Interviewer: The target is a fibronectin type-III domain-containing protein from Bacilli, possibly a single domain of it: MQKNRIHPNAPQNPQSTLNEDGSVTILFDAVAGAKSYVIHYGNANESDPKKAIFMGYTETNTWILSKEDLPANTTGDKLYFYVQTFNELGEGANDIEKASYLNNNKLGSAWSEPTIITVPEGESK

The starting design is an 87-residue minibinder: GMAREELIEILSEVVRDALENGEKSVEFDISEIPEDVAEELGLKSKNFKFRMLQFLDVLEDVSEDLDVSIFAQMKGKNKLRLAIMKR

The two are predicted to dock like this:
């Protein structure tokens, strides 16, 4: 009998919002059976999702990137975010350890379609 | 080049120290990299992908040298976080 690994479904309808305080909120439809999600980040024009870089971990259908943690960027940059579903919780003392655990030990979904933020002109002040 | 080898040495020491202390993750302040090394390798570039790929390239060598799996995250401008798993 061939054992086929069944990967989770990719999250749908990812959305990103640049909040008034400079943070970013990523929101997406929860996936049935999912226990956790990993958020990946890619520069503009990066079409290969395997080249995107780990950015966050959440156990809900939303995730927030603080202003202080937002990667360096300049006005007009397009910031691409992707979400990947796991049917297991990450294990570890913090989010990067949990994501590393999932990456090394579990099968994740395909990544979502990108959700894109265009960096606005800096707020004067 | 010598800058790349110096960065390998710096990050190898960070990872080795974490392993010796039984830590599964560590945070490294990128500003501690010597200015000439950072400039030569483009580690101050405003292009996040380019900067991160430079680190990932070096971290691949570190992971092979120390026989570990390294998962990396850059937070903001100056923080490189690493999760380290023994193979």
């Amino acid at each position: 009998m061939q054992k086929n690994r069944i990967h989770p479904n990719a999250p749908q309808n990812p959305q990103s919002t640049l909040n008034e305080d400079g943070s970013v909120t990523i929101l997406f439809d929860a996936v049935a059976g999912a226990k956790s999600y990993v958020i990946h980040y890619g520069n503009a024009n990066e079409s290969d999702p395997k080249k995107a870089i780990f950015m966050g971990y959440t156990e809900t259908n939303t995730w927030i990137l603080s202003k202080e943690d937002l990667p360096a960027n300049t006005t007009g940059d397009k910031l691409y975010f992707y979400v990947q579903t796991f049917n297991e919780l990450g294990e570890g003392a913090n989010d990067i350890e949990k994501a590393s655990y999932l990456n090394n030990n579990k099968l994740g979904s395909a990544w979502s379609e990108p959700t894109i933020i265009t960096v606005p002109e800096g707020e004067s002040k | 080049g010598m800058a790349r080898e110096e960065l390998i040495e710096i990050l190898s020491e960070v990872v080795r120290d974490a392993l010796e202390n039984g830590e599964k993750s560590v945070e490294f302040d990128i500003s501690e990299i010597p200015e000439d090394v950072a400039e030569e390798l483009g580690l101050k570039s405003k292009n996040f992908k380019f900067r991160m790929l430079q680190f990932l390239d070096v971290l691949e060598d570190v992971s092979e040298d120390l026989d570990v799996s390294i998962f990396a995250q850059m937070k903001g401008k100056n923080k490189l976080r690493l999760a380290i798993m023994k193979r």

Where do they meet?

Designer: The binder's third helix lies against target Tyr41, Asn43, Ile53 and Pro71. Its strands cover target Phe54 and a helical stretch from Ile96 to Asn104, while binder Lys75 pairs with target Asp69. All structures and outcomes here are computed, with no measurement behind them.

Interviewer: What does Gln73→Phe do in the second strand?

Designer: It is strongly disfavored by the calculation. Glutamine rests on target Phe54 and hydrogen-bonds to the Met55 backbone. Phenylalanine loses that bond while touching target Phe54, Met55 and Ile96. Despite these hydrophobic neighbors, the ring may be too bulky here.

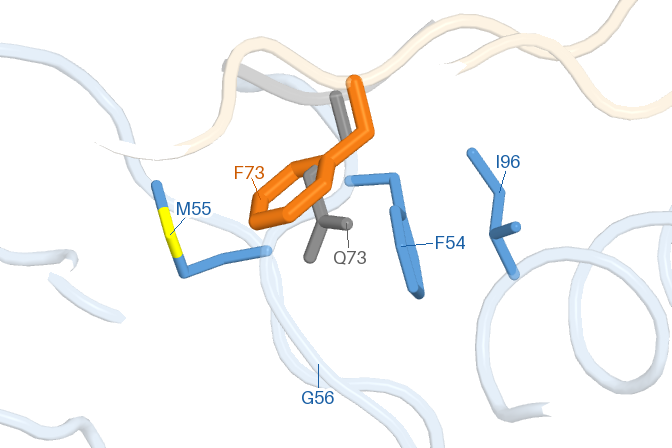
Gln73→Phe, old side chain gray and new orange, with target Phe54, Met55 and Ile96 in blue. Throughout, dashed lines are the polar contacts of just the one model drawn; some don't hold up in repeat predictions, and the text doesn't count them.

Interviewer: And Lys49→Arg, in the third helix?

Designer: A large predicted gain, making this candidate the incumbent. Lysine touches target Asn43, whereas arginine lies along target Lys51 and Ile53 and hydrogen-bonds to the Lys51 backbone. Its own backbone bonds to that of target Gly42, and neighboring binder residues gain contacts too. Since the charge is the same, better fit probably matters.

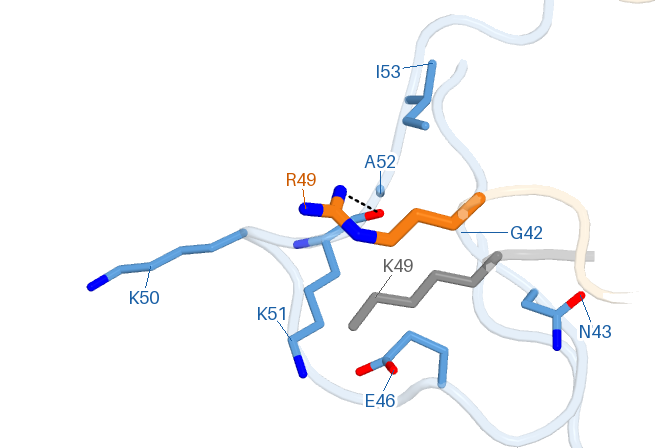
Lys49→Arg with target Gly42, Asn43, Lys51 and Ile53.

Interviewer: What about Ser69→Asn, in the second strand?

Designer: Predicted binding is unchanged, so serine stays. Both residues hydrogen-bond to target Asn104, and asparagine also leans against it, to no evident benefit.

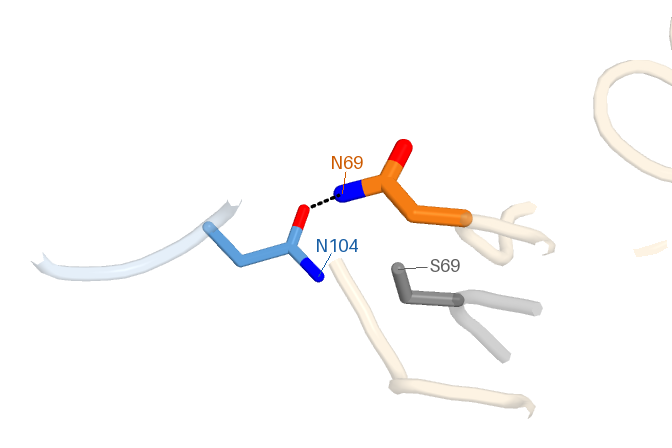
Ser69→Asn beside target Asn104.

Interviewer: How does Phe71→Leu fare on that strand?

Designer: It is predicted to bind more tightly and joins Arg49 in the incumbent. Leucine keeps the ring's contacts with target Phe54, Ile96, Ala99 and Ser100, giving up Asn103. Binder Arg49 now forms a salt bridge with target Glu46, and binder Phe48 meets target Ile53. A smaller hydrophobe may let the surfaces settle together better.

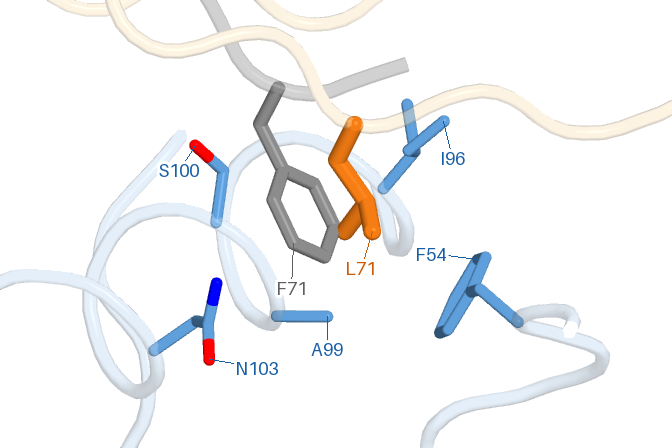
Phe71→Leu among target Phe54, Ile96, Ala99, Ser100 and Asn103.

Interviewer: And Ser69→Asp?

Designer: The calculation has no real preference, and serine remains. Aspartate keeps the hydrogen bond to target Asn104 and rests against it, as asparagine does. Several small polar residues apparently serve.

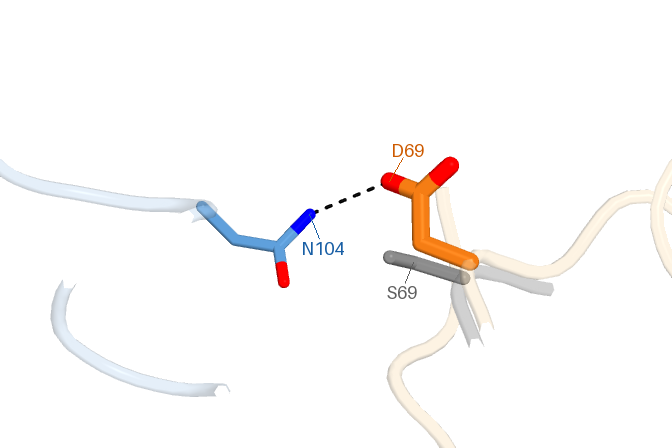
Ser69→Asp beside target Asn104.

Interviewer: What comes of Leu82→Tyr, in the third strand?

Designer: Predicted binding holds level, and the mutation is dropped. Either residue only grazes target Ile96. Elsewhere, binder Ala83 reaches target Glu97, while binder Gln73 loses its bond to target Met55.

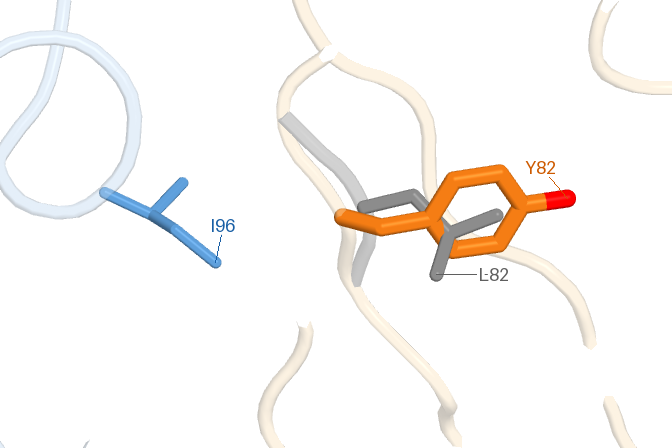
Leu82→Tyr near target Ile96.

Interviewer: And Lys46→Asn, in the loop before the third helix?

Designer: Neither favored nor disfavored, so the incumbent stands. Both residues brush target Ala72 and Asn73, and a faint contact moves from target Lys125 to Thr74. The position seems peripheral.

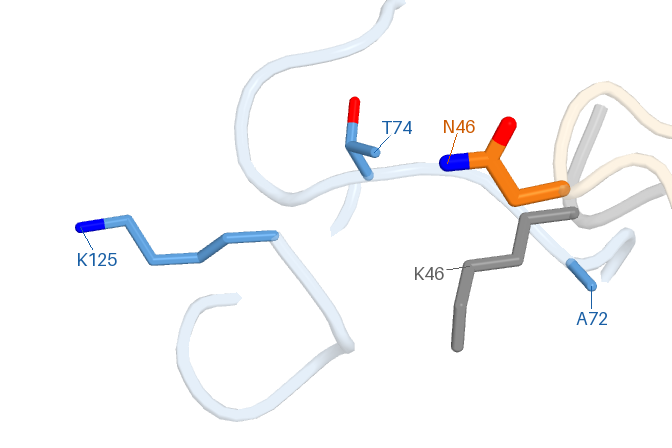
Lys46→Asn near target Ala72, Thr74 and Lys125.

Interviewer: What happens with Arg49→Leu?

Designer: It is an equally good predicted binder, though arginine is retained. Leucine loses the salt bridge to target Glu46, keeps Asn43 and Ile53, and adds Gly42. This suggests that covering the patch matters more than carrying a charge.

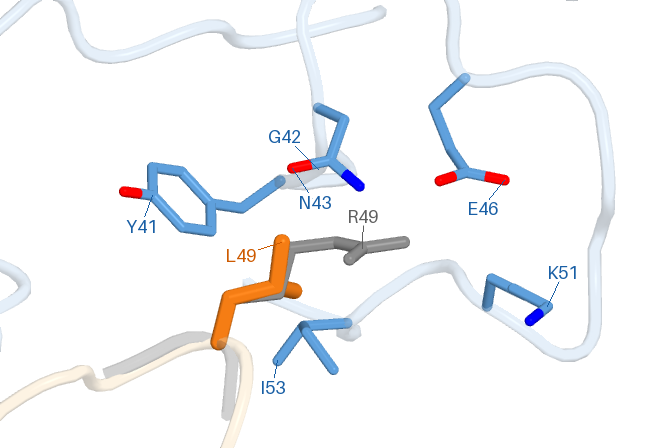
Arg49→Leu with target Gly42, Asn43, Glu46 and Ile53.

Interviewer: And Glu60→Met, farther along that helix?

Designer: Predicted binding is sharply reduced. Glutamate forms a salt bridge with target Lys50, while methionine finds no lasting partner. The binder repositions, separating its Arg49 from target Glu46 and its Leu53 from target Lys51. The charge pair plausibly anchors this helix.

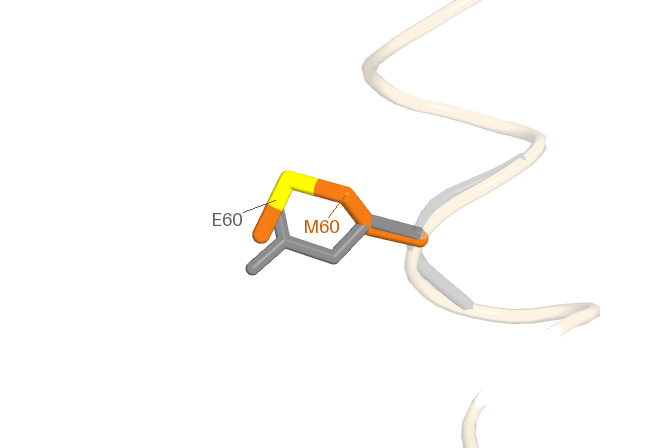
Glu60→Met, with the old binder laid onto the new pose and no target residue close enough to draw.

Interviewer: What of Ala72→Ile, in the binder's second strand?

Designer: No appreciable predicted change, so alanine stays. Alanine only skims target Phe54 and Ile96, whereas isoleucine meets target Ile53 and makes a backbone-to-backbone hydrogen bond with Phe54. However, binder Arg49 loses target Glu46 and Ile53, and binder Gly76 loses its bond to target Asp69. The changes may cancel.

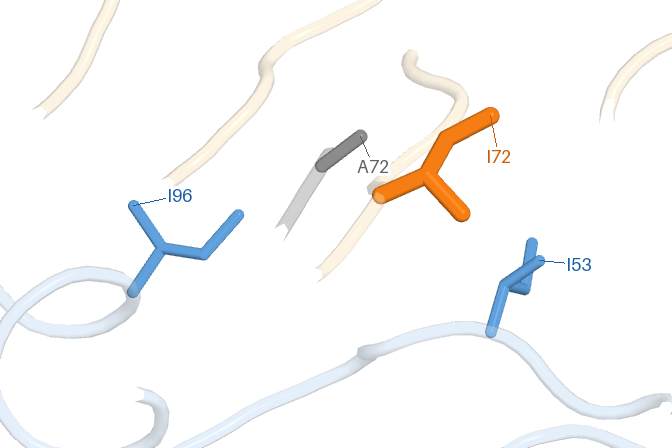
Ala72→Ile with target Ile53 and Ile96.

Interviewer: And Ala72→Gln?

Designer: That candidate is a poorer predicted binder. Like alanine, glutamine hardly reaches target Phe54 and Ile96. Binder Arg49 again loses target Glu46 and Ile53, and binder Leu53 leaves target Lys51. Other helix contacts form, but perhaps cannot compensate without a new hold at position 72.

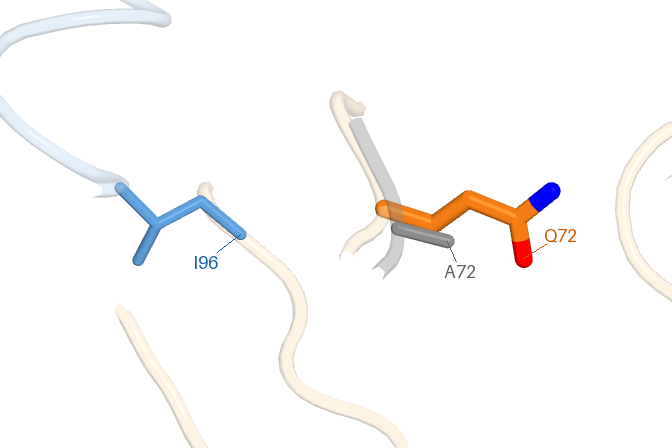
Ala72→Gln near target Ile96.

Interviewer: How about Lys24→Arg, in the loop before the first strand?

Designer: Predicted binding is much the same, and lysine is kept. Both lie against target Glu97. Arginine adds hydrogen bonds to the target backbone at Glu91 and Glu97, which may merely replace bonds to water.

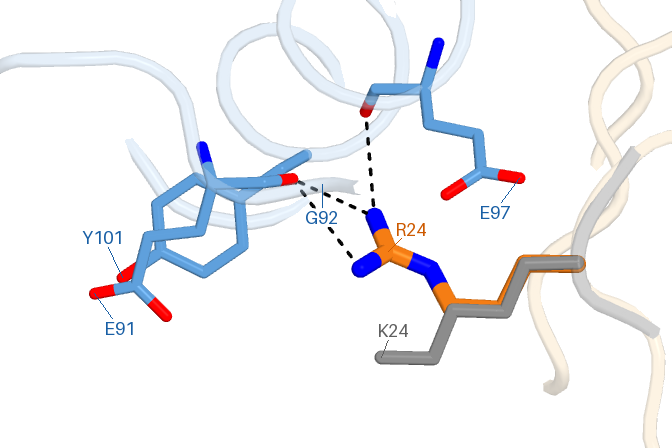
Lys24→Arg with target Glu91 and Glu97.

Interviewer: And Met52→Leu, in the third helix?

Designer: A large predicted loss. Leucine touches target Ile53 as methionine does, but binder Phe48 and Arg49 both lose contact with it. Methionine's flexible, unbranched chain probably leaves room for its neighbors in a way that branched leucine cannot.

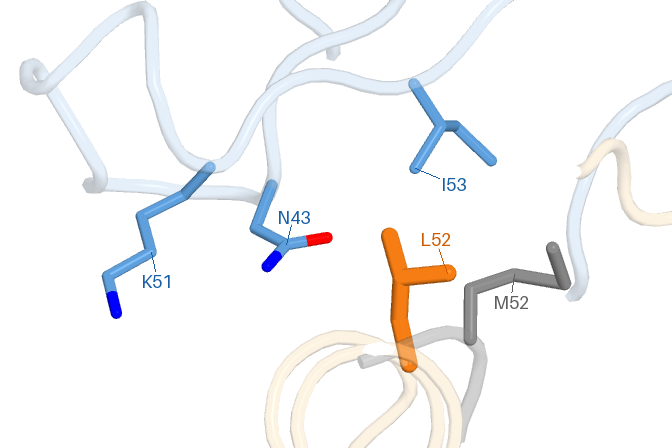
Met52→Leu with target Asn43, Lys51 and Ile53.

Interviewer: What does Lys46→Met do?

Designer: It leaves predicted binding where it was and is not adopted. Of lysine's faint contacts, methionine retains only target Ala72, again suggesting that this loop position contributes little.

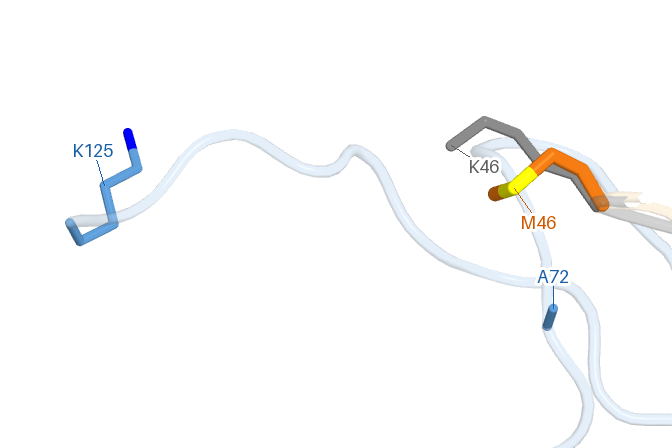
Lys46→Met near target Ala72 and Lys125.

Interviewer: And Ala83→Leu, in the third strand?

Designer: The calculation disfavors it heavily. Alanine sits against target Ile96, and with leucine the binder cannot be placed reliably, so there are no new contacts to interpret. Crowding against the target helix is a reasonable guess.

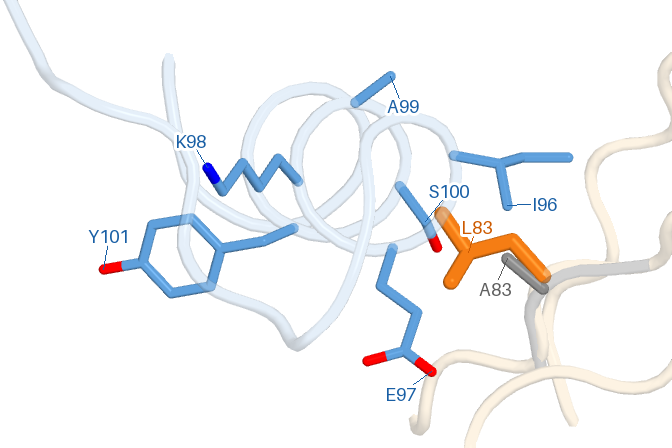
Ala83→Leu, laid onto the earlier design's pose, beside target Ile96 through Tyr101.

Interviewer: What about Arg51→Asn, in the third helix?

Designer: It is predicted to bind more weakly. Neither residue consistently touches the target, so direct contacts do not explain this. The binder does sit differently, with its Phe48 leaving target Tyr41, Ile53 and Pro71, which points to an indirect effect.

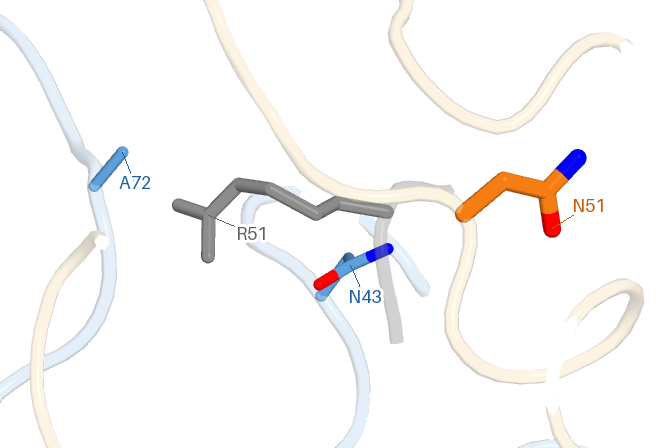
Arg51→Asn with target Asn43 and Ala72.

Interviewer: And Gln73→Asn?

Designer: Predicted binding is essentially unchanged, and glutamine stays. Asparagine keeps target Phe54 but loses the bond to the Met55 backbone, while binder Arg81 gains a salt bridge with target Asp95. That hydrogen bond thus looks dispensable, making bulk the likelier problem with phenylalanine.

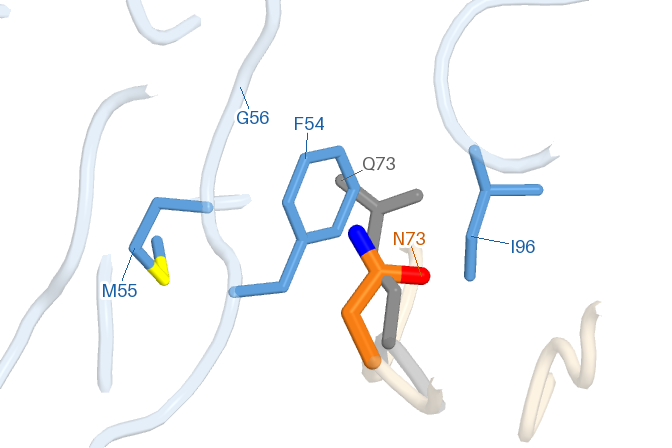
Gln73→Asn with target Phe54, Met55 and Ile96.

Interviewer: Which design comes out best overall?

Designer: The one carrying Lys49→Arg and Phe71→Leu. Its interface is modelled with confidence, and it is a far better predicted binder than the start: GMAREELIEILSEVVRDALENGEKSVEFDISEIPEDVAEELGLKSKNFRFRMLQFLDVLEDVSEDLDVSILAQMKGKNKLRLAIMKR

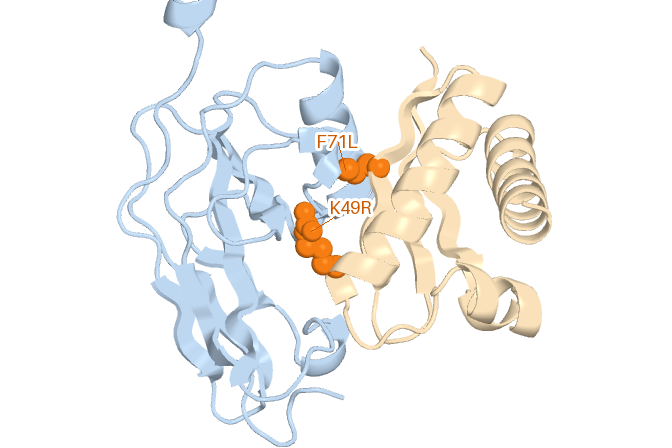
The final complex, target pale blue and binder pale orange, with binder Arg49 and Leu71 as orange spheres.

Interviewer: So what does this target want from a binder?

Designer: On the binder's third helix, the predictions favor Phe48, Arg49 and a flexible Met52 gathered around target Ile53, with Glu60 pairing with target Lys50. Leucine serves as well as arginine at 49.

On the strands, they favor leucine over phenylalanine at 71, against target Phe54 and Ile96, along with a small residue at 83, an amide at 73 and a small polar residue at 69 facing target Asn104. Binder Ser25 bonds to target Asn94 and Glu97, and binder Lys75 to target Asp69, though neither position is tested.

The substitutions at binder positions 24, 46 and 82 bring no predicted gain, even when they add contacts. The predictions argue against an aromatic ring at 73, extra bulk at 83, leucine at 52, glutamine at 72, asparagine at 51 and losing the acid at 60.